# Fitting a minibinder to a loop-rich nucleotidyltransferase surface

A site built mostly from loops poses an awkward chemical problem. Charges, hydroxyl groups and aromatic rings lie close together, and a binder must compensate for the water it displaces from each polar group. Here the site belongs to a nucleotidyltransferase from Actinomycetes, and the design is a 65-residue minibinder.

Target sequence, possibly a single domain: MRAIWNDVVVAESEATVVVEGNHYFPPEAVRWDLLESSSTRTTCPWKGEAHYWSLAGAGPDGVDSVWAYPEPKDAAAEISGHAAFGSGFRVMA

Starting binder: GPPPDRAAAARNDPEYVLYRERLEAVLRDFPGRSDREIGRLFVERNPEFGRPVDPPFVRYVRRRQ

Folding the sequences together gives this model.
């Protein structure tokens, strides 16, 4: 599975977890060097608090386009620290 | 697809049920708004929850209506 922005592969893994229709990539598979941390925080009632990253140099569409749950609730423990990619990415095998 | 057993158990939690019901009301009252805008409107209408609703969760609920 790969998360692609234009022609750049930002994450690649055979070990993604699918939750609510999103592929969650292991943190070691993610190009964090292409991402900028964000102060945006949101809550899911069963996954917990989401943390966000922006794709550097991608303009407004790249803002908060990557998210993860570093300290998820018990029901989402298997995606702890895993990153998912927003609609501006193509997520494909 | 959603995780089978853990998501099913979470959906029976009264806190989850309340959260989802309140989010569905916001979606109904504000058609055509983005997932991110709905997340902000949720906490404006329901300040006791303290933070915007997660846009991925908003999208999940929207697609099941």
């Amino acid at each position: 599975m790969r998360a692609i922005w234009n022609d750049v592969v930002v994450a690649e893994s055979e070990a993604t977890v699918v939750v609510e229709g999103n592929h969650y990539f292991p943190p070691e598979a993610v190009r964090w060097d292409l991402l900028e941390s964000s102060s945006t925080r949101t809550t899911c009632p069963w996954k917990g608090e989401a943390h966000y990253w922006s794709l550097a140099g991608a303009g407004p569409d790249g803002v908060d386009s990557v998210w993860a749950y570093p300290e998820p609730k018990d029901a989402a423990a298997e995606i702890s620290g895993h990153a998912a990619f927003g609609s501006g990415f193509r997520v494909m095998a | 697809g959603p995780p089978p057993d853990r998501a099913a158990a979470a959906r029976n939690d009264p806190e989850y049920v309340l959260y989802r019901e309140r989010l569905e009301a916001v979606l109904r009252d504000f058609p055509g708004r983005s997932d991110r805008e709905i997340g902000r409107l949720f906490v404006e209408r329901n300040p006791e929850f303290g933070r915007p609703v997660d846009p991925p969760f908003v999208r999940y609920v929207r697609r099941r209506q």

All structures and binding changes here are computed from modelled interfaces, not measured. Each variant is made from the template, meaning the best design so far. Target residues are always labelled as such, and all others belong to the binder.

## 1. R6→P/F57→Y/Y60→Q

Q: R6 lies in helix 1, and F57 and Y60 in helix 4. The starting binder cannot be placed reliably, so their contacts are unknown. True or false: these substitutions change predicted binding very little.

A: False; predicted binding deteriorates, and the template stays. With neither design reliably placed, contacts cannot explain why.

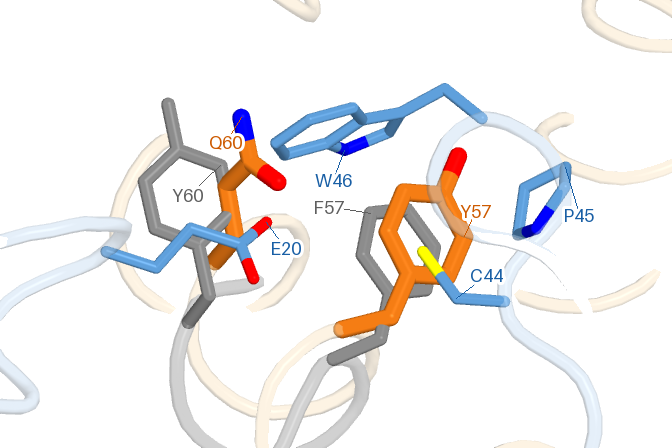
F57→Y/Y60→Q near target E20, C44, P45 and W46, with old side chains gray, new ones orange and target residues blue. Each close-up shows one of several predicted models, with close polar atoms joined by dashes; the discussion ignores those that don't recur across predictions.

## 2. R51→Q

Q: R51 sits in a binder loop, with no known partner. Is predicted binding tighter or looser after R51→Q?

A: Much tighter, and this variant becomes the template. The binder now has a well-defined placement, with Q51 hydrogen-bonding to target T43 and E49. Glutamine is shorter than arginine and can both donate and accept hydrogen bonds, which probably suits this spot.

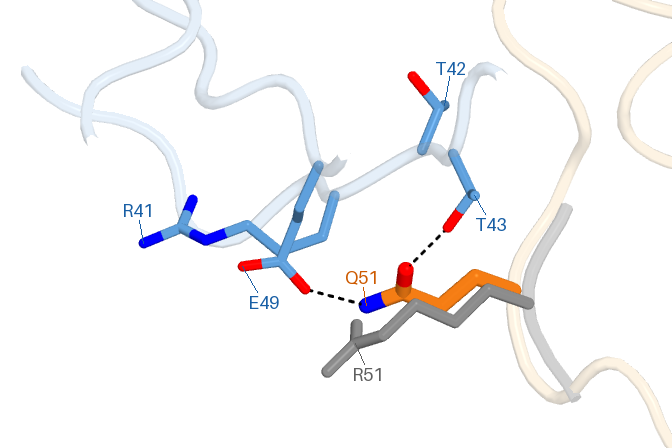
R51→Q beside target R41, T42, T43 and E49.

## 3. A10→W/D54→W/P55→M

Q: A10 in helix 1 touches target W46, and P55 in helix 4 touches target T42. Loop residue D54 hydrogen-bonds to target T42, Y52 and Y69, pairs backbones with target T43 and forms a salt bridge with target K47. Would you expect these substitutions to loosen the binder's hold?

A: Yes, the predicted hold loosens greatly, and no reliable placement remains. Replacing a well-connected carboxylate with a bulky ring is a likely cause, though the other substitutions may contribute.

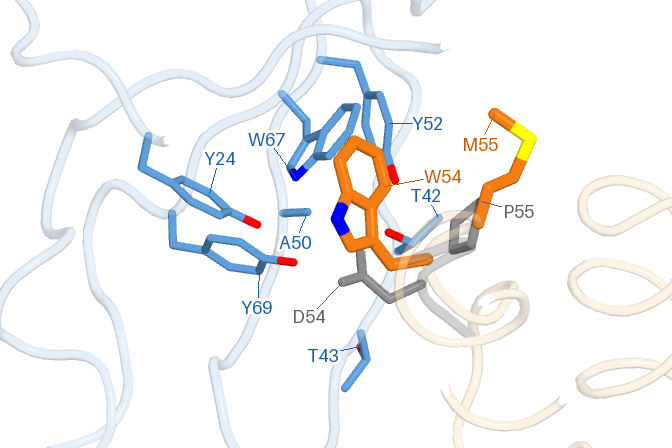
D54→W/P55→M, overlaid on the template's pose, near target T42, T43, Y52 and Y69.

## 4. R6→N/E15→P/Y19→N

Q: R6 grazes target A75. In helix 2, E15 forms a salt bridge with target K73, while Y19 rests against target T43 and P45. Do these substitutions make a weaker predicted binder?

A: Yes, far weaker, with an uncertain binding position. Proline removes a charge and may disrupt helix 2, while asparagine cannot cover as much surface as tyrosine.

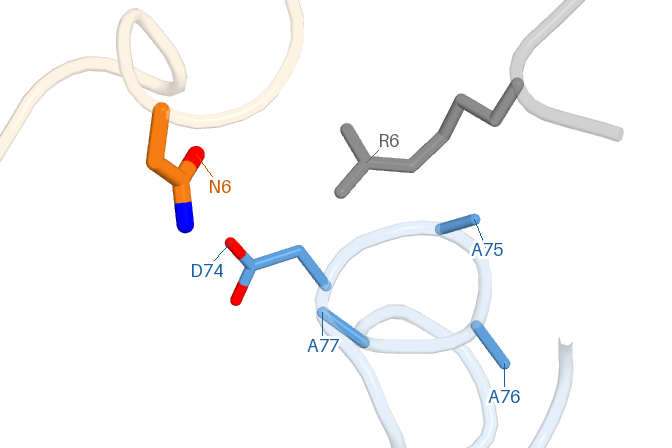
R6→N, overlaid on the template's pose, near target D74 through A77.

## 5. A10→E/N12→D

Q: In helix 1, A10 meets target W46 and N12 has no consistent partner. True or false: compared with the template, making both acidic changes predicted binding very little.

A: False; modelled binding deteriorates. E10 still touches target W46 and D12 stays free, but the E15 salt bridge to target K73 disappears, as does a hydrogen bond from R36 to the backbone of target V63. The added charges may shift how the binder sits.

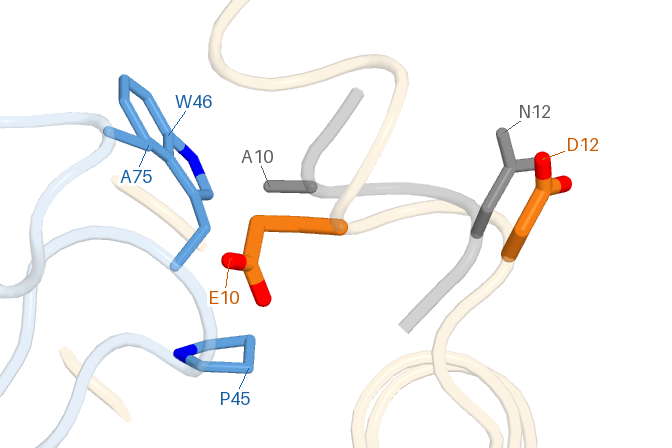
A10→E/N12→D with target P45, W46 and A75.

## 6. P3→L

Q: P3, early in helix 1, makes no lasting target contact. Tighter or looser predicted binding after P3→L?

A: Neither, really, so the template keeps proline. L3 reaches target V19, but this nonpolar contact apparently adds little.

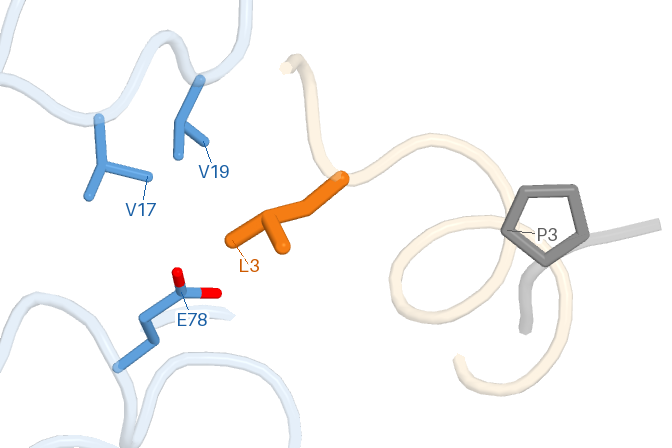
P3→L near target V17, V19 and E78, with the template overlaid on the variant's pose.

## 7. F57→L

Q: The F57 ring lies against target C44, P45 and W46. Would you expect leucine here to loosen the binder's hold?

A: Yes, the modelled hold loosens sharply, and the binder can no longer be placed with confidence. This single substitution suggests that hydrophobicity alone is insufficient: a broad, flat ring probably fits the target's proline and tryptophan better than a branched chain.

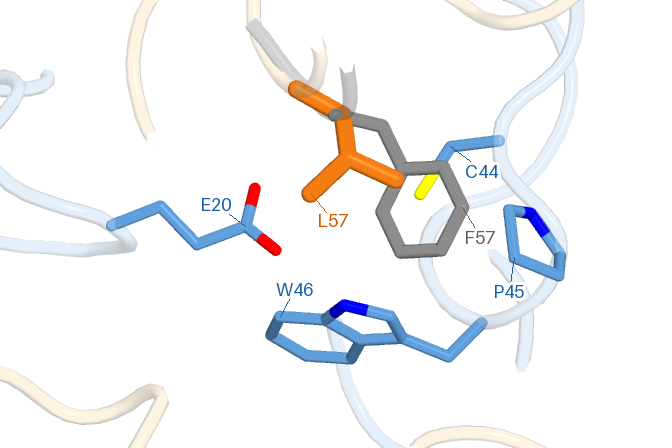
F57→L beside target C44, P45 and W46.

## 8. Y16→R/D54→E

Q: Y16 in helix 2 covers target P45 and W46, while D54 bonds to target T42, K47, Y52 and Y69. Does this pair of substitutions weaken predicted binding?

A: Yes, greatly, leaving no dependable model of the complex. Glutamate keeps the charge but may reach too far, and arginine brings charge to a largely nonpolar patch. Either could be responsible.

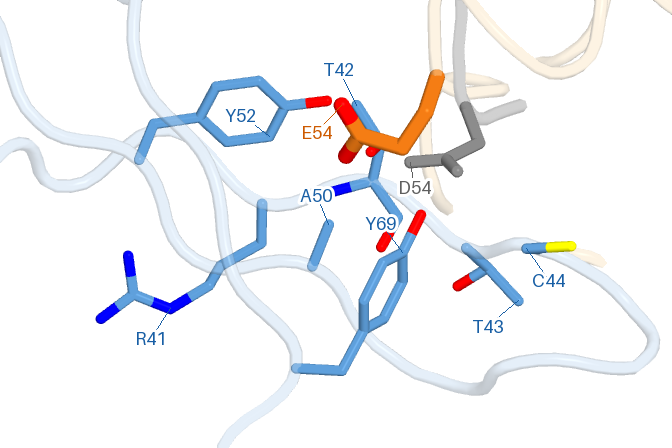
D54→E, overlaid on the template's pose, near target T42, T43, Y52 and Y69.

## 9. Y19→Q/Q51→R

Q: Y19 contacts target T43 and P45, and Q51 hydrogen-bonds to target T43 and E49. True or false: these substitutions leave predicted binding close to the template's.

A: False; computed binding deteriorates badly, and the placement becomes uncertain. Restoring R51 undoes variant 2, which could explain the loss without any effect from Y19→Q.

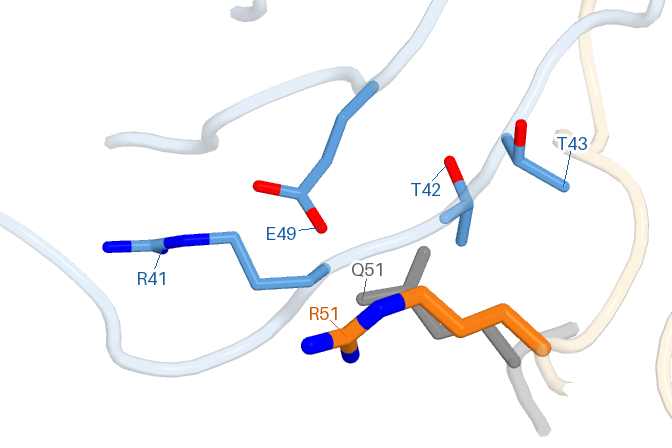
Q51→R near target T43 and E49.

## 10. A7→F/Y19→F/D54→L

Q: A7 in helix 1 touches target W46, Y19 meets target T43 and P45, and D54 holds its polar network. Tighter or looser predicted binding after these substitutions?

A: Much looser, with no clear binding arrangement. Leucine resembles aspartate in shape but cannot supply its side-chain hydrogen bonds or salt bridge. That makes D54→L a plausible cause, without clearing either phenylalanine.

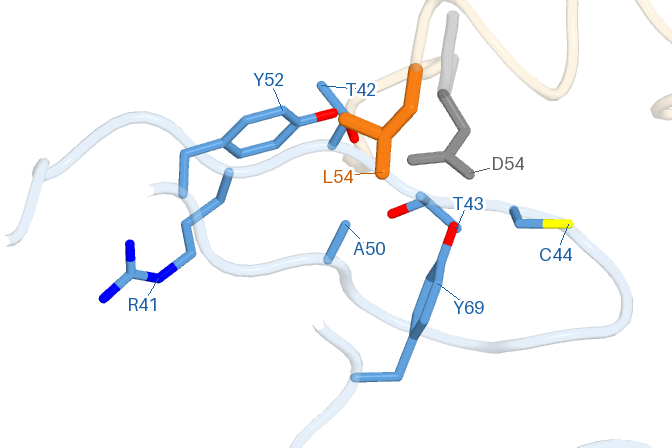
D54→L, overlaid on the template's pose, near target T42, C44, Y52 and Y69.

## 11. R6→L/Y19→Q/V53→P

Q: R6 brushes target A75, loop residue V53 skims target T42 and T43, and Y19 leans on target T43 and P45. Would you expect these substitutions to loosen the hold?

A: Yes, the predicted hold is far looser, and new contacts cannot be assigned. Losing the Y19 ring may matter, or proline may distort the loop just before D54.

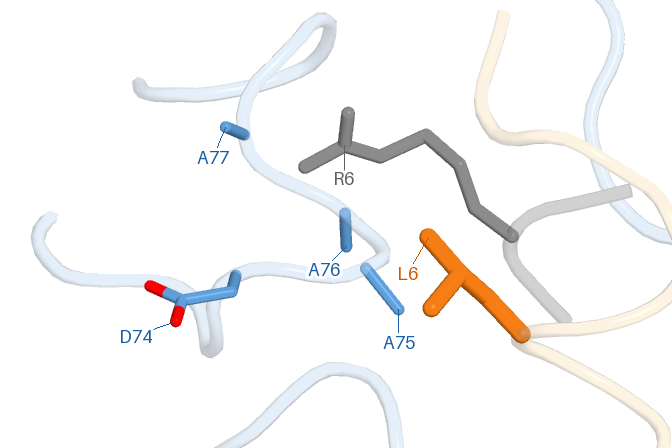
R6→L alongside target D74 through A77.

## 12. P52→T/P56→K

Q: Loop residue P52 shares a backbone hydrogen bond with target T43, and P56 in helix 4 sits against target W67. Do these substitutions make a weaker predicted binder?

A: Yes, much weaker, and its position is unresolved. The prolines may hold this stretch in shape for binding, and flexible, charged lysine may fit target W67 less well.

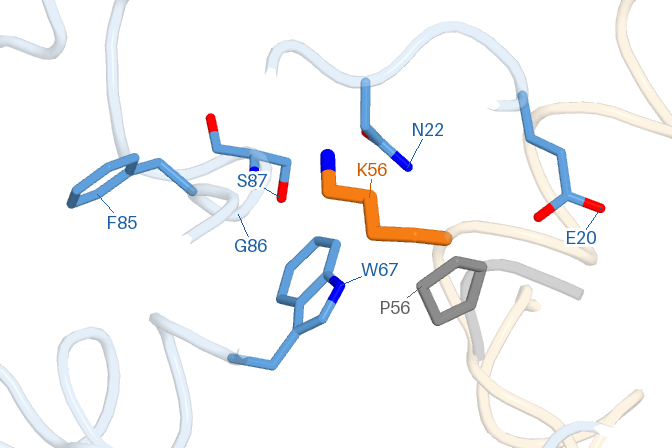
P56→K near target E20, N22 and W67.

## 13. P4→L/Q51→Y

Q: P4 in helix 1 has no regular partner, whereas Q51 bonds to target T43 and E49. True or false: these substitutions hardly alter predicted binding.

A: False; predicted binding deteriorates steeply, with no trustworthy placement. Tyrosine, like arginine, may be too large at position 51, although P4→L could also contribute.

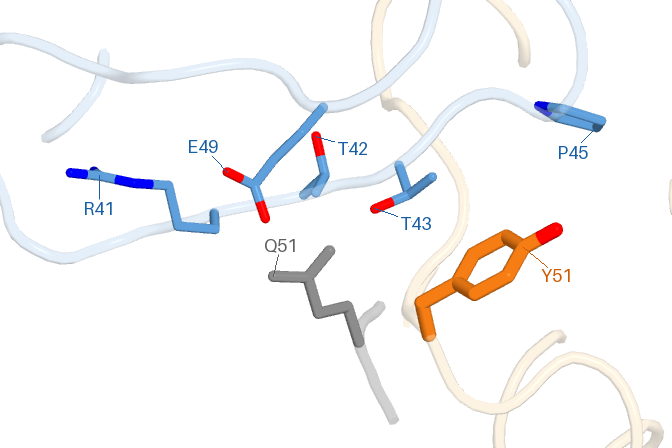
Q51→Y beside target T43, P45 and E49.

## 14. R36→F/Q51→E/D54→S

Q: R36 in helix 3 hydrogen-bonds to the backbone of target V63. Q51 engages target T43 and E49, and D54's partners include target K47, Y52 and Y69. Tighter or looser predicted binding after these substitutions?

A: Looser, though the binder stays in place. F36 has no stable contact. E51 keeps the bond to target T43 but puts a like charge beside target E49. S54 hydrogen-bonds to target T42 and the backbone of target T43 and C44, while losing target K47, Y52 and Y69. Modestly sized polar replacements seem to preserve the loop's fit with less favorable chemistry.

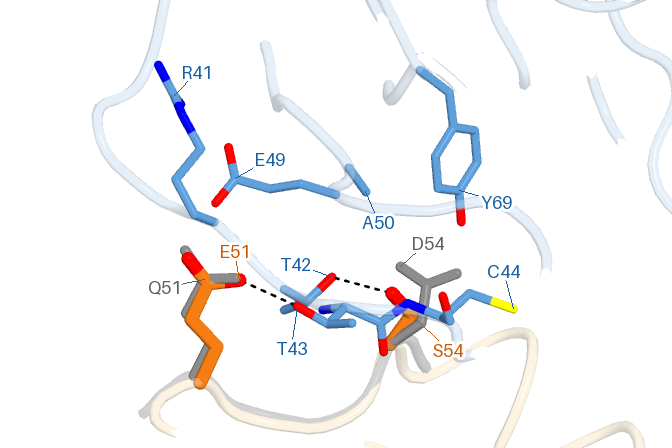
Q51→E/D54→S among target T42, T43, C44, E49 and Y69.

## 15. P2→L/A7→L/Y60→R

Q: The template still carries only R51→Q. P2 in helix 1 has no steady partner, A7 touches target W46, and Y60 rests on target E20. Would you expect these substitutions to loosen the hold?

A: No, the predicted hold tightens greatly, and all three enter the template. L2 contacts target W46 and A75, L7 meets target W46, and R60 adds a salt bridge while still lying against target E20. A10 and R36 lose their target contacts. Both charge pairing and fuller coverage of the tryptophan could explain the gain.

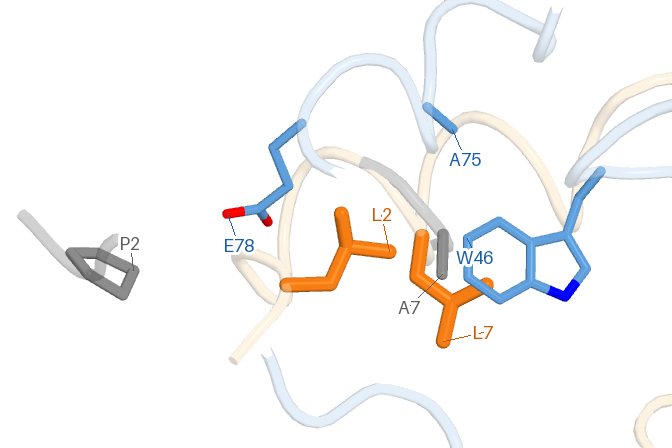
P2→L/A7→L near target W46, A75 and E78, with the preceding template overlaid on the variant's pose.

## 16. Y19→D/P52→E

Q: Y19 lies over target T43 and P45, and P52 pairs backbones with target T43. Do two acidic replacements make a weaker predicted binder?

A: Yes, far weaker. E52 keeps the backbone bond, but D19 touches only target P45. The E15 salt bridge goes, along with a hydrogen bond from R6 to the backbone of target D74. New contacts fail to compensate: R36 pairs with target D64, F49 meets target T43, and Q51 meets target R41. Lost aromatic packing or a more flexible loop may be responsible.

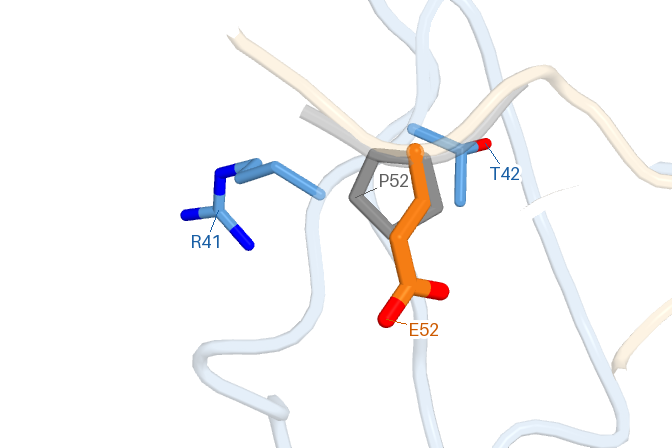
P52→E beside target R41 and T42.

## 17. P3→L/R11→E

Q: In helix 1, P3 only just reaches target E78, and R11 has no persistent contact. True or false: these substitutions change predicted binding very little.

A: False; predicted binding improves, and both join the template. L3 now lies against target W46, which L2 releases, and R6 loses its bond to target D74. E11 has no regular partner. Since P3→L was neutral in variant 6, the gain may reflect its new surroundings or an indirect effect of the charge reversal.

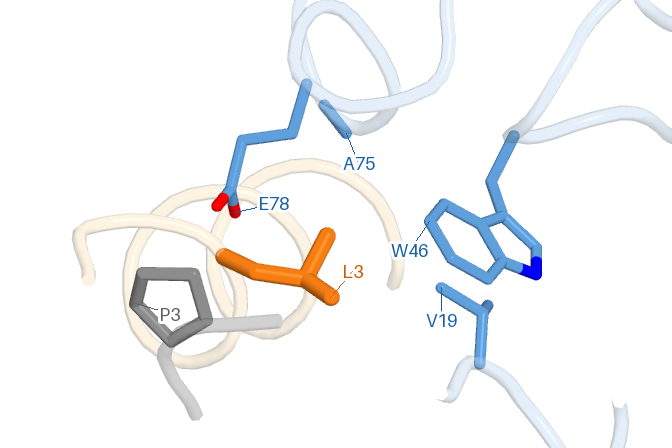
P3→L with target V19, W46, A75 and E78.

## 18. L7→A/N12→S/G32→D

Q: L7 contacts target W46, while N12 and loop residue G32 lack stable partners. Tighter or looser predicted binding after these substitutions?

A: Neither, really, and the template stands. A7 still touches target W46, L3 loses that contact, and S12 and D32 remain unengaged. Leucine therefore seems dispensable at position 7, at least in this combination.

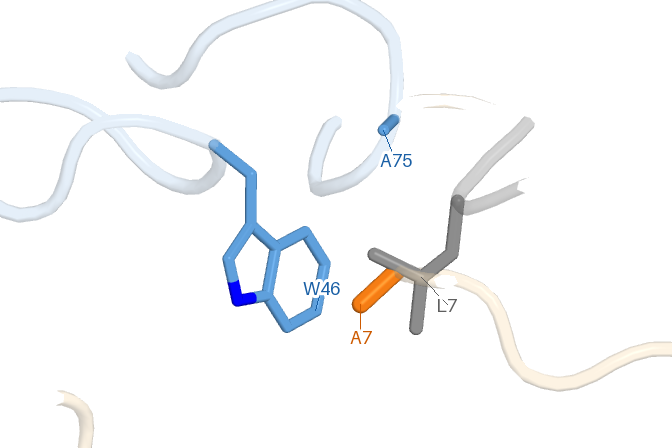
L7→A near target W46 and A75.

## 19. Y16→W/F57→N

Q: Y16 and F57 both press against target P45 and W46, and F57 also meets target C44. Would you expect these substitutions to loosen the hold?

A: Yes, the computed hold loosens greatly, and the binder's position becomes unclear. Losing the F57 ring is a likely reason, given variant 7, but the larger W16 may also fit poorly.

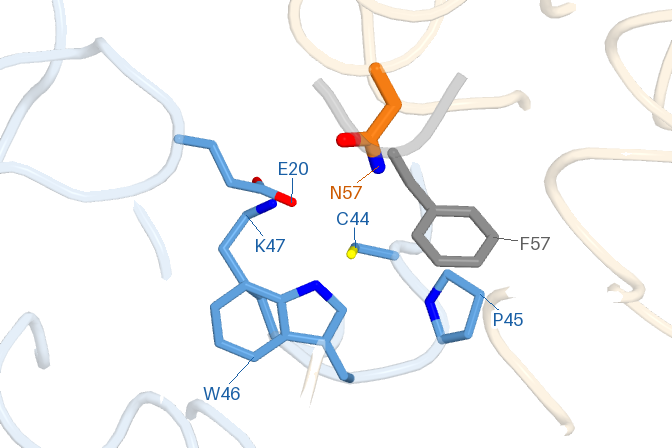
F57→N beside target C44, P45, W46 and K47.

## What this target wants from a binder

The best design is variant 17, carrying P2→L/P3→L/A7→L/R11→E/R51→Q/Y60→R. It is predicted to bind far better than the start, through a confidently modelled interface.

Final binder: GLLPDRLAAAENDPEYVLYRERLEAVLRDFPGRSDREIGRLFVERNPEFGQPVDPPFVRRVRRRQ

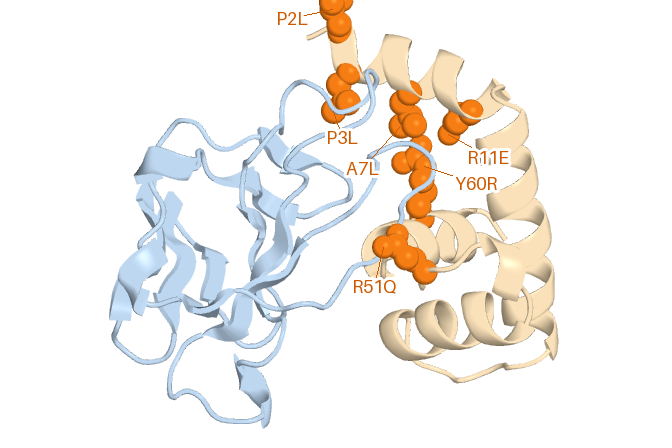
The final complex, with the target pale blue, the binder pale orange and side chains that differ from the start as orange spheres.

The predictions favor a binder that matches both the polar and nonpolar parts of the target loop from T42 to E49. For the polar part, they favor neutral Q51 beside target T43 and E49, and short, acidic D54 reaching target K47 and Y69. The backbones of P52 and D54 both hydrogen-bond to target T43.

For the nonpolar part, they favor aromatic rings around target P45, supplied by Y16, Y19 and F57, with compact P56 against target W67. Leucines at positions 3 and 7 cover target W46, though these contacts appear more negotiable. Opposite charges complete the interface, pairing E15 with target K73 and R60 with target E20.

The clearest things to avoid are arginine at 51 and leucine at 57, each isolated by a single substitution. With less certainty, because substitutions came together, the predictions also disfavor replacing D54, putting small polar residues at 19, removing the prolines at 52 and 56, and placing acidic side chains against target W46 or E49.